# Swapping residues in a minibinder for Gypsy retrotransposon integrase-like protein 1

The target is Gypsy retrotransposon integrase-like protein 1.

Target sequence: MVRSGKNGDLHLKQIAYYKRTGEYHSTTLPSERSGIRRAAKKFVFKDKKLFYVGKDRKQNRLVIVSEEEKKKVLRECHENDTGAHHGISRTLTLVESNYYWTSVTNDVKQWVWLCI

Starting binder: SSPALRRMARALAEVLEQRLGVTEFSPGDILTLADDDPEPRPGESDAERDERQMRTAVRAIARRIGYSEERLYGLLQEALQ

Here is the predicted structure of the unmutated complex.
């Protein structure tokens, strides 16, 4: 299970470290190791980046853990080529087509609502 | 996964890159492949389990890259010496 929010970002960083190195990050408690291994099955690490591929390995979504990059992605997906703004459902579809982070749904809702 | 299995996974990733030019298998990806049948078997030692799990990963990788399983395992054994 992948956690959401700030704990979710830490969890994704722990998964990335495990996939990159084959070792557990120092912040991973011994009791959490099996959970990291199970979660890691849904990801691959290539080209120095972590990708979410899903259980059936049919997805290829870049994992984002930087707040600045999340904002950039949200902005780009919320606005179309003409500057008009998409709603929540369309923005979420665009973000999820290429990107992954645990709080994406709530972040899209917040972004769109703050655009009032 | 045991420390020995994790060391083998890192060694295999290095072998794939250095000897075969294959860079798409990180140590963690290899460990995911090794974890396909993780349950201990009756009478199996820790070392025997590590070897079985690594052979599972080696077999899967060899099939994907079109390389001999036996040759790839041999390269791994050479690297671990």

Each swap's effect is inferred from a computer model, so structures and outcomes alike are predicted, not measured.

## R10T/T32Q

Problem: What happens with R10T in the binder's first helix and T32Q in its second?

Solution: The design ranks far worse than the starting binder, which remains the reference, our best design so far. Binder R10 originally lies against target T21 and forms a salt bridge with target E23, while binder T32 hydrogen-bonds to target K19 and rests on target K41. Threonine cannot keep the salt bridge, and glutamine may be too long for position 32, but the new complex is too uncertain to confirm either explanation.

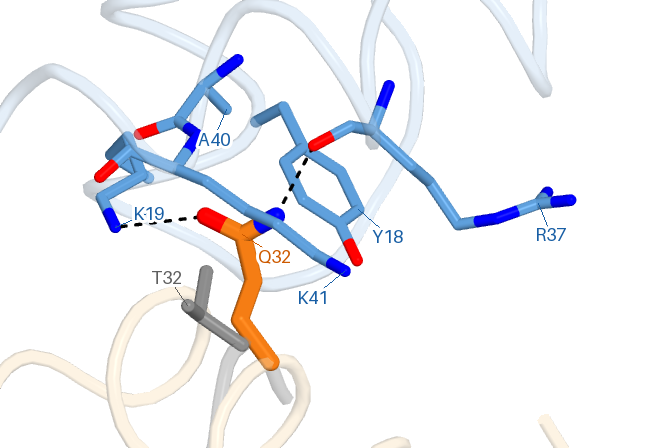
Binder T32Q near target K19 and K41, with the old side chain gray, the new one orange and target residues blue. Each close-up shows one of several predicted models, with close polar atoms joined by dashes; the description keeps to bonds found in a majority of the models.

## G28W/D29W

Problem: How does the second helix take two tryptophans, G28W/D29W?

Solution: Predicted affinity falls sharply, and the reference stands. There, both binder residues hold target K19: G28 through a hydrogen bond between backbones, D29 through a salt bridge. The variant has no reliable placement, but bulky rings plausibly keep the backbones apart, and the charge that complements the lysine is gone.

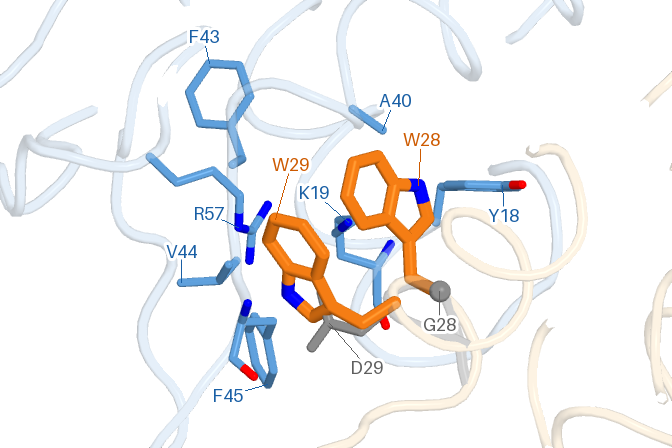
Binder G28W/D29W overlaid on the earlier pose, near target K19, V44 and F45.

## P27D/T32Y

Problem: What does P27D/T32Y do in the same helix?

Solution: It is predicted to be very damaging and is dropped. The ring of binder P27 normally sits against target R20 and T21. Aspartate offers a charge in place of that nonpolar surface, while tyrosine may crowd target K19 and K41. Both ideas are inferences, since the model cannot settle on an arrangement.

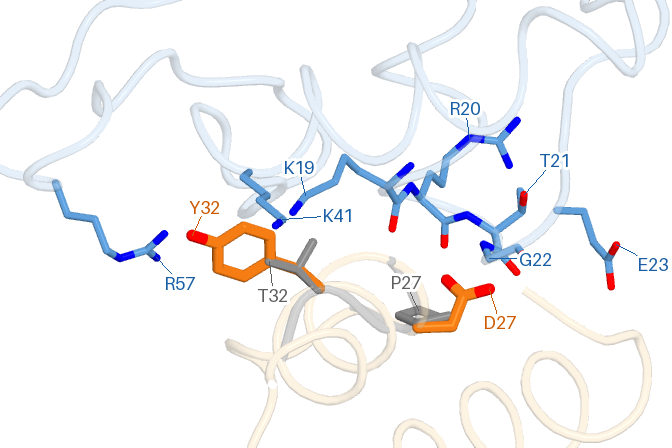
Binder P27D/T32Y overlaid on the earlier pose, near target K19, R20, T21 and K41.

## S1Q/T32A/D35S

Problem: How does S1Q at the binder's N-terminus fare with two smaller side chains, T32A and D35S?

Solution: This design ranks worse and is set aside. Binder S1 and D35 only graze the target in the reference, so the clearest loss is the hydrogen bond to target K19, which alanine's side chain cannot make. The new contacts are uncertain, and any of the swaps could contribute.

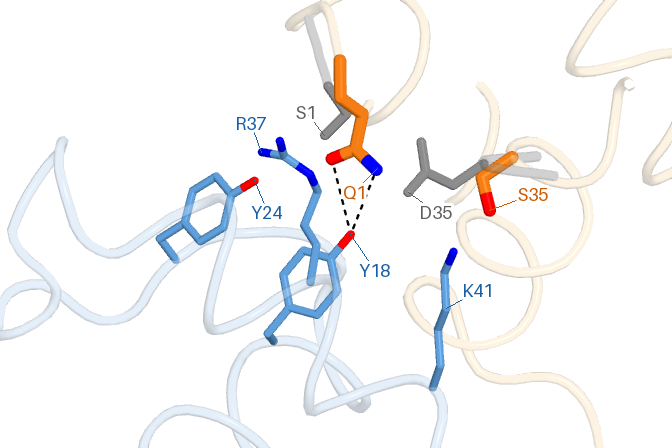
Binder S1Q and D35S with target Y18, Y24, R37 and K41.

## S1E/R10H/T32V

Problem: Does S1E/R10H/T32V move the ranking?

Solution: It ranks far worse, leaving the reference in place. Valine resembles threonine in shape but has no hydroxyl to offer target K19. Histidine, shorter than arginine and mostly neutral, may also pair poorly with target E23. No dependable structure emerges to separate these possibilities.

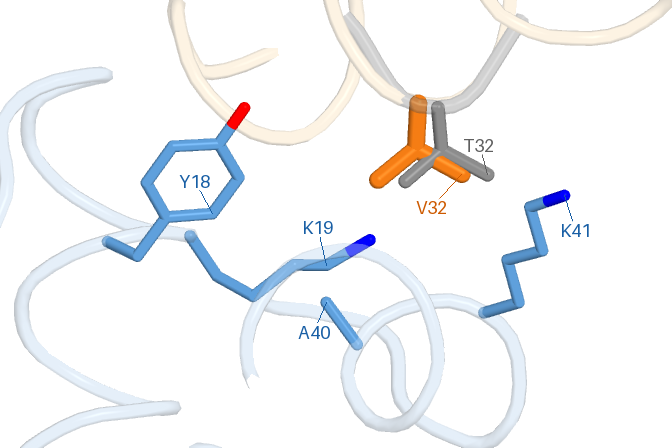
Binder T32V with target Y18, K19, A40 and K41.

## S26Q/I30V/T32D

Problem: What comes of S26Q in a binder loop, with I30V and T32D in the helix that follows?

Solution: The trio is predicted to diminish binding and is not kept. Binder S26 hydrogen-bonds to the backbone of target K19 and touches target F45, whereas binder I30 has no lasting contact. Glutamine may overshoot that backbone, though the new geometry is unresolved. Placing an aspartate near target K19 and K41 does not rescue the combination.

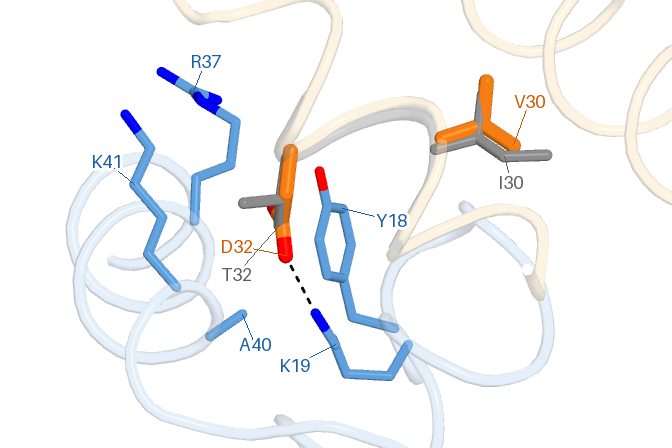
Binder I30V and T32D with target K19, R37 and K41.

## R6E/D35L

Problem: What if a charge reversal in the first helix, R6E, joins D35L in the second?

Solution: Predicted affinity falls steeply, so both are discarded. Binder R6 leans on target E23 and Y24 and forms a salt bridge with E23, though it also sits near the like charge of target R33. Glutamate could repel E23, and leucine removes an acid near target K41. The model gives no trustworthy view of either.

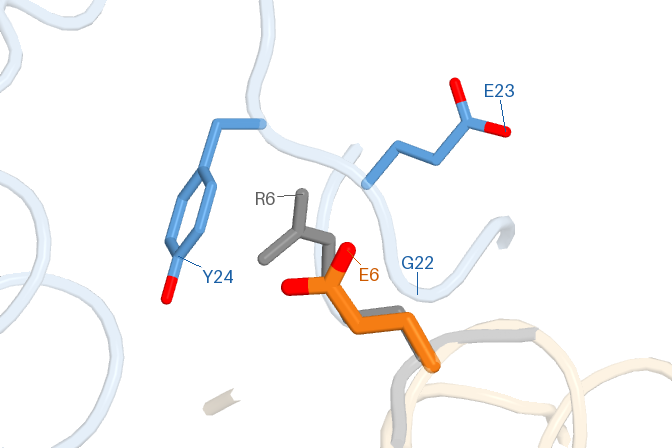
Binder R6E with target G22, E23 and Y24.

## L31F/D35E

Problem: How does the second helix respond to the larger side chains of L31F/D35E?

Solution: The pair ranks far worse, and the reference holds. Binder L31 nestles against target Y18 and G22, where a rigid aromatic ring may not fit. D35E keeps its charge but extends its reach, which could matter too. How the variant would dock remains unclear.

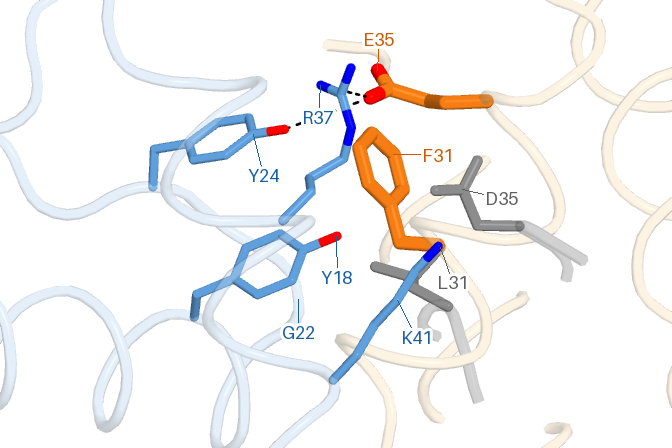
Binder L31F/D35E with target Y18, G22, R37 and K41.

## L31R/D35L

Problem: What about L31R/D35L at the same positions?

Solution: These swaps are predicted to be severely damaging and are left behind. Arginine puts a charge where leucine meets target Y18 and G22, and together the swaps make the binder more positive near target R37 and K41. Repulsion is a reasonable guess in the absence of a firm structure.

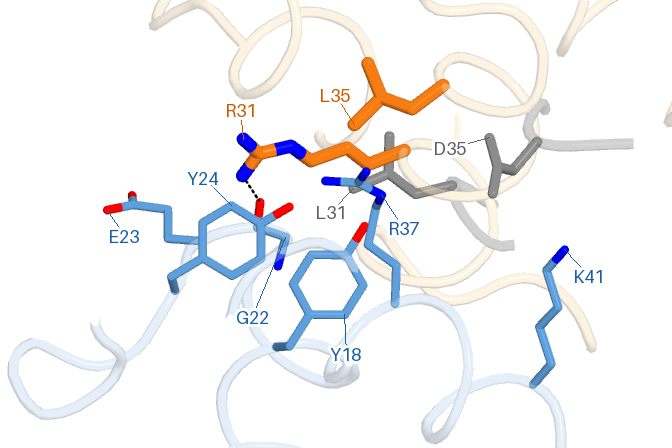
Binder L31R/D35L with target Y18, G22, R37 and K41.

## R10I/S26Y

Problem: Where does R10I in the first helix rank when paired with the loop swap S26Y?

Solution: It ranks worse, so the starting binder is still the reference. Isoleucine gives up the salt bridge to target E23, and tyrosine probably holds its hydroxyl too far out to copy serine's bond to the backbone of target K19. The replacement contacts cannot be read with confidence.

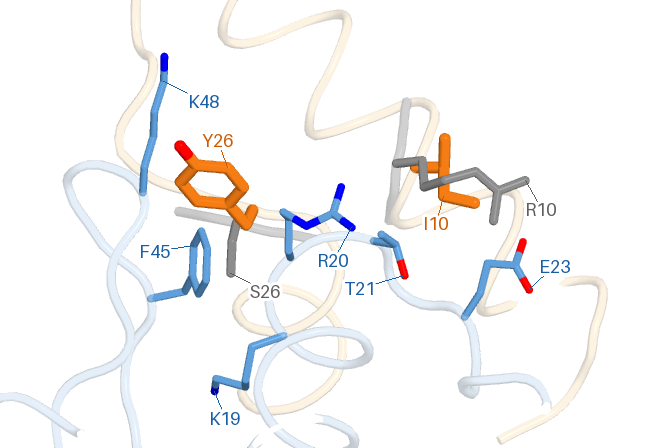
Binder R10I/S26Y with target K19, T21, E23 and F45.

## R6P/L31M

Problem: What is the effect of R6P in the first helix plus L31M in the second?

Solution: Predicted affinity rises, and this design becomes the reference. Binder P6 still touches target E23 but loses arginine's salt bridge, its contact with target Y24 and its like-charge encounter with target R33. Binder M31 stays against target G22 while easing away from target Y18. Elsewhere, binder D35 gains a salt bridge with target R37. That new pair and reduced repulsion may outweigh the losses, though neither swap can be credited alone.

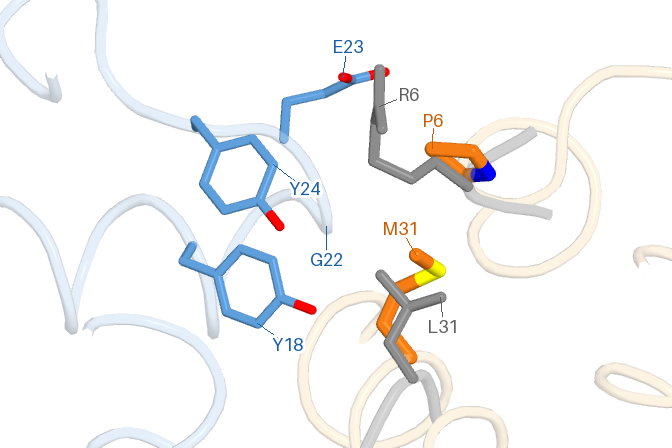
Binder R6P/L31M with target Y18, G22, E23 and Y24.

## P27E/R64D

Problem: How do two acids fare, P27E in the second helix and R64D in the third?

Solution: They rank far worse than the new reference and are dropped. Binder R64 lies near target R57, so reversing its charge looks attractive on paper. However, P27E removes the ring that rests on target T21 and may help start the second helix. With the variant's placement uncertain, any separate benefit of R64D is unknown.

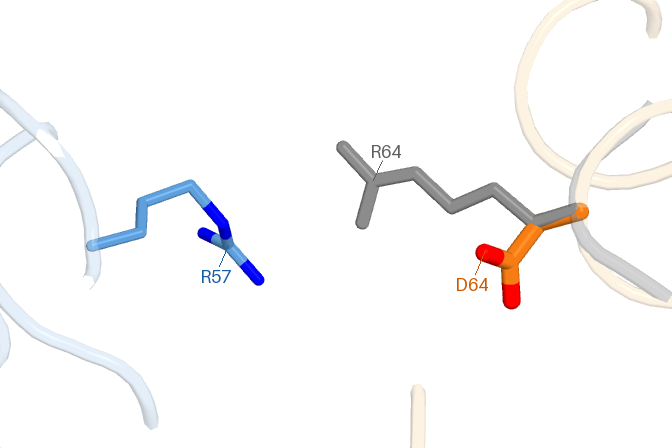
Binder R64D overlaid on the earlier pose, near target R57.

## P6I/D29A

Problem: What follows from P6I/D29A, which puts a nonpolar residue in each of the first two helices?

Solution: The combination is predicted to diminish binding greatly and is not carried forward. Alanine cannot maintain binder D29's salt bridge with target K19, a likely cost. Branched isoleucine may also fit less well than proline beside target E23, but no reliable complex is available to check.

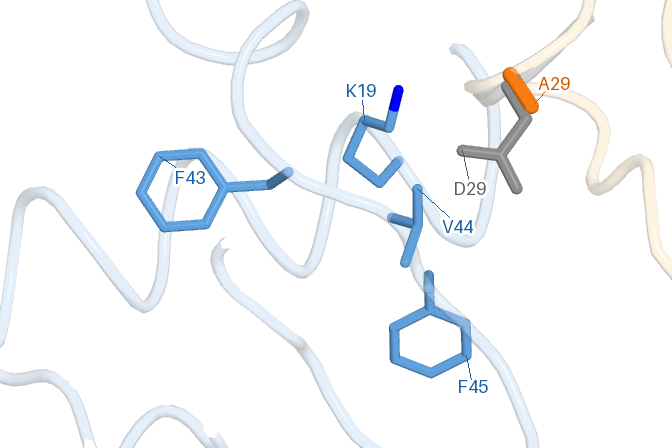
Binder D29A with target K19, F43, V44 and F45.

## R10M/D29E/Y67V

Problem: How do the helix swaps R10M and D29E combine with Y67V in a binder loop?

Solution: They are predicted to be advantageous, and all three enter the reference. Binder E29, one carbon longer than aspartate, keeps the salt bridge with target K19 while reaching target V44 and hydrogen-bonding to the backbone of target F45. Binder M10 merely brushes target E23, losing that salt bridge, and position 67 has no steady contact before or after.

Other contacts shift too. Binder S26 now meets target R20, and binder D35 adds a backbone hydrogen bond with target K41. Binder P6 loosens from target E23, and binder R64 is no longer close to target R57. Glutamate's reach is a plausible source of the gain, but it is not tested alone.

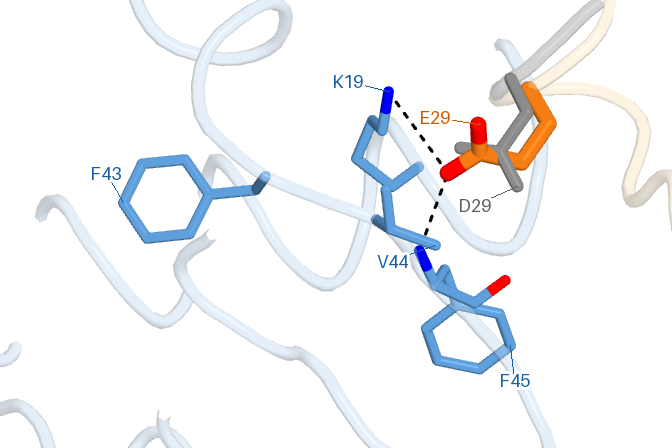
Binder D29E with target K19, F43, V44 and F45.

## P6T/M10Q

Problem: What do the polar swaps P6T/M10Q do in the first helix?

Solution: The design ranks better and takes over as the reference. Where proline and methionine only skim the target's loop, binder T6 sits against target G22 and hydrogen-bonds to its backbone. Binder Q10 hydrogen-bonds to target E23 and the backbone of target T21, and binder E29 also settles against target K19. Neutral hydrogen-bonding groups appear to suit the exposed backbone where the target's helix ends.

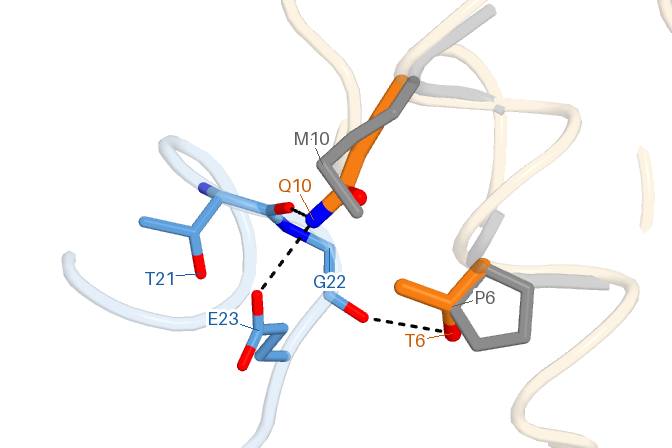
Binder P6T/M10Q with target T21, G22 and E23.

## E29L/D35Q

Problem: What happens when E29L/D35Q makes two second-helix residues neutral?

Solution: Predicted affinity falls a long way, and the reference is unchanged. Binder E29 and D35 form salt bridges with target K19 and R37, respectively, and neither replacement can do so. Although the new arrangement is uncertain, lost charge pairing is the simplest explanation.

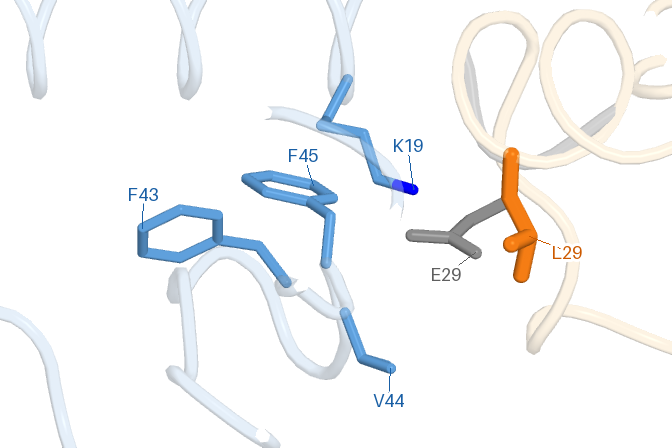
Binder E29L overlaid on the earlier pose, near target K19, V44 and F45.

## T6R/E29D/D35E

Problem: How does restoring two starting residues, through T6R and E29D, work alongside D35E?

Solution: The result ranks far worse and is discarded. Both acids keep their charge, but aspartate may fall short of target V44 and F45, while glutamate may misalign with target R37. Arginine could also forfeit threonine's bond to target G22. The modelled complex is too doubtful to apportion blame.

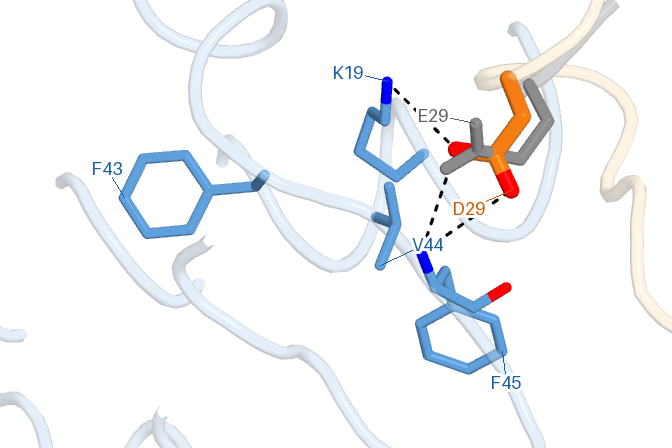
Binder E29D with target K19, F43, V44 and F45.

## E29K/M31W/D35E

Problem: What does E29K/M31W/D35E bring to the second helix?

Solution: It is predicted to be highly damaging, so the reference stays. Lysine replaces the acidic partner of target K19 with a like charge. Binder M31 only lightly touches target Y18 and G22, yet tryptophan may be too bulky there, and D35E again alters the partner of target R37. These readings rest on the reference, as the variant has no clear docking position.

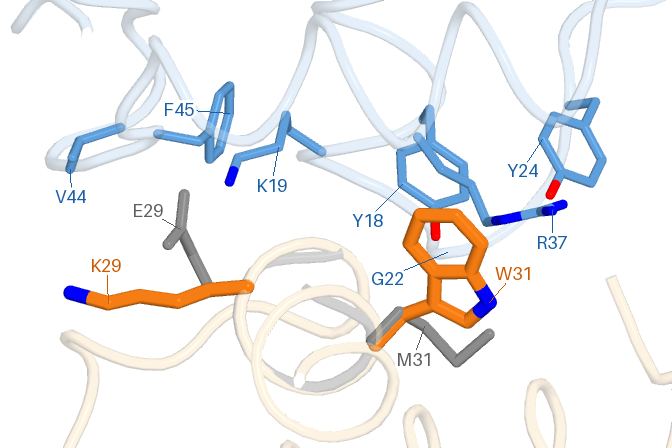
Binder E29K and M31W overlaid on the earlier pose, near target Y18, K19, G22 and F45.

## R6T/R10Q/D29E/L31M/Y67V

The best design overall is the reference reached with P6T/M10Q. It differs from the start by R6T/R10Q/D29E/L31M/Y67V, ranks far better and has a confidently predicted interface.

Final binder: SSPALTRMAQALAEVLEQRLGVTEFSPGEIMTLADDDPEPRPGESDAERDERQMRTAVRAIARRIGVSEERLYGLLQEALQ

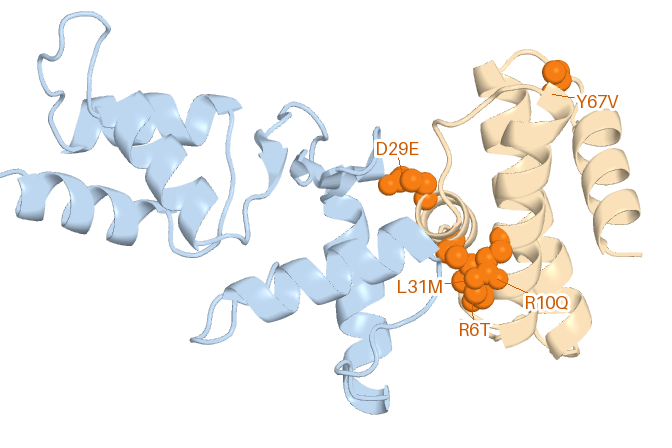
The whole final complex, with the target pale blue, the binder pale orange and side chains that differ from the start as orange spheres.

## What this target wants from a binder

The predictions favor an interface centered on target K19. Binder S26 and G28 hydrogen-bond to its backbone, binder T32 adds another hydrogen bond, and binder E29 supplies the opposite charge while reaching the target strand at V44 and F45. This suggests small residues at binder positions 26 and 28, a long acid at 29 and a compact hydroxyl-bearing side chain at 32.

Around that center, the model prefers binder P27 against target T21, the short acid of binder D35 by target R37 and K41, and neutral, polar T6 and Q10 on the binder facing target T21 to E23. A flexible nonpolar residue is tolerated at binder position 31.

Designs rank worse when they remove the acid at binder position 29 or 35, lengthen the one at 35, replace binder P27 or T32, enlarge 26 or 28, or put an aromatic ring or arginine at 31. Because every swap comes with others, these are patterns to avoid in combination, and the predicted cost of each one alone remains open.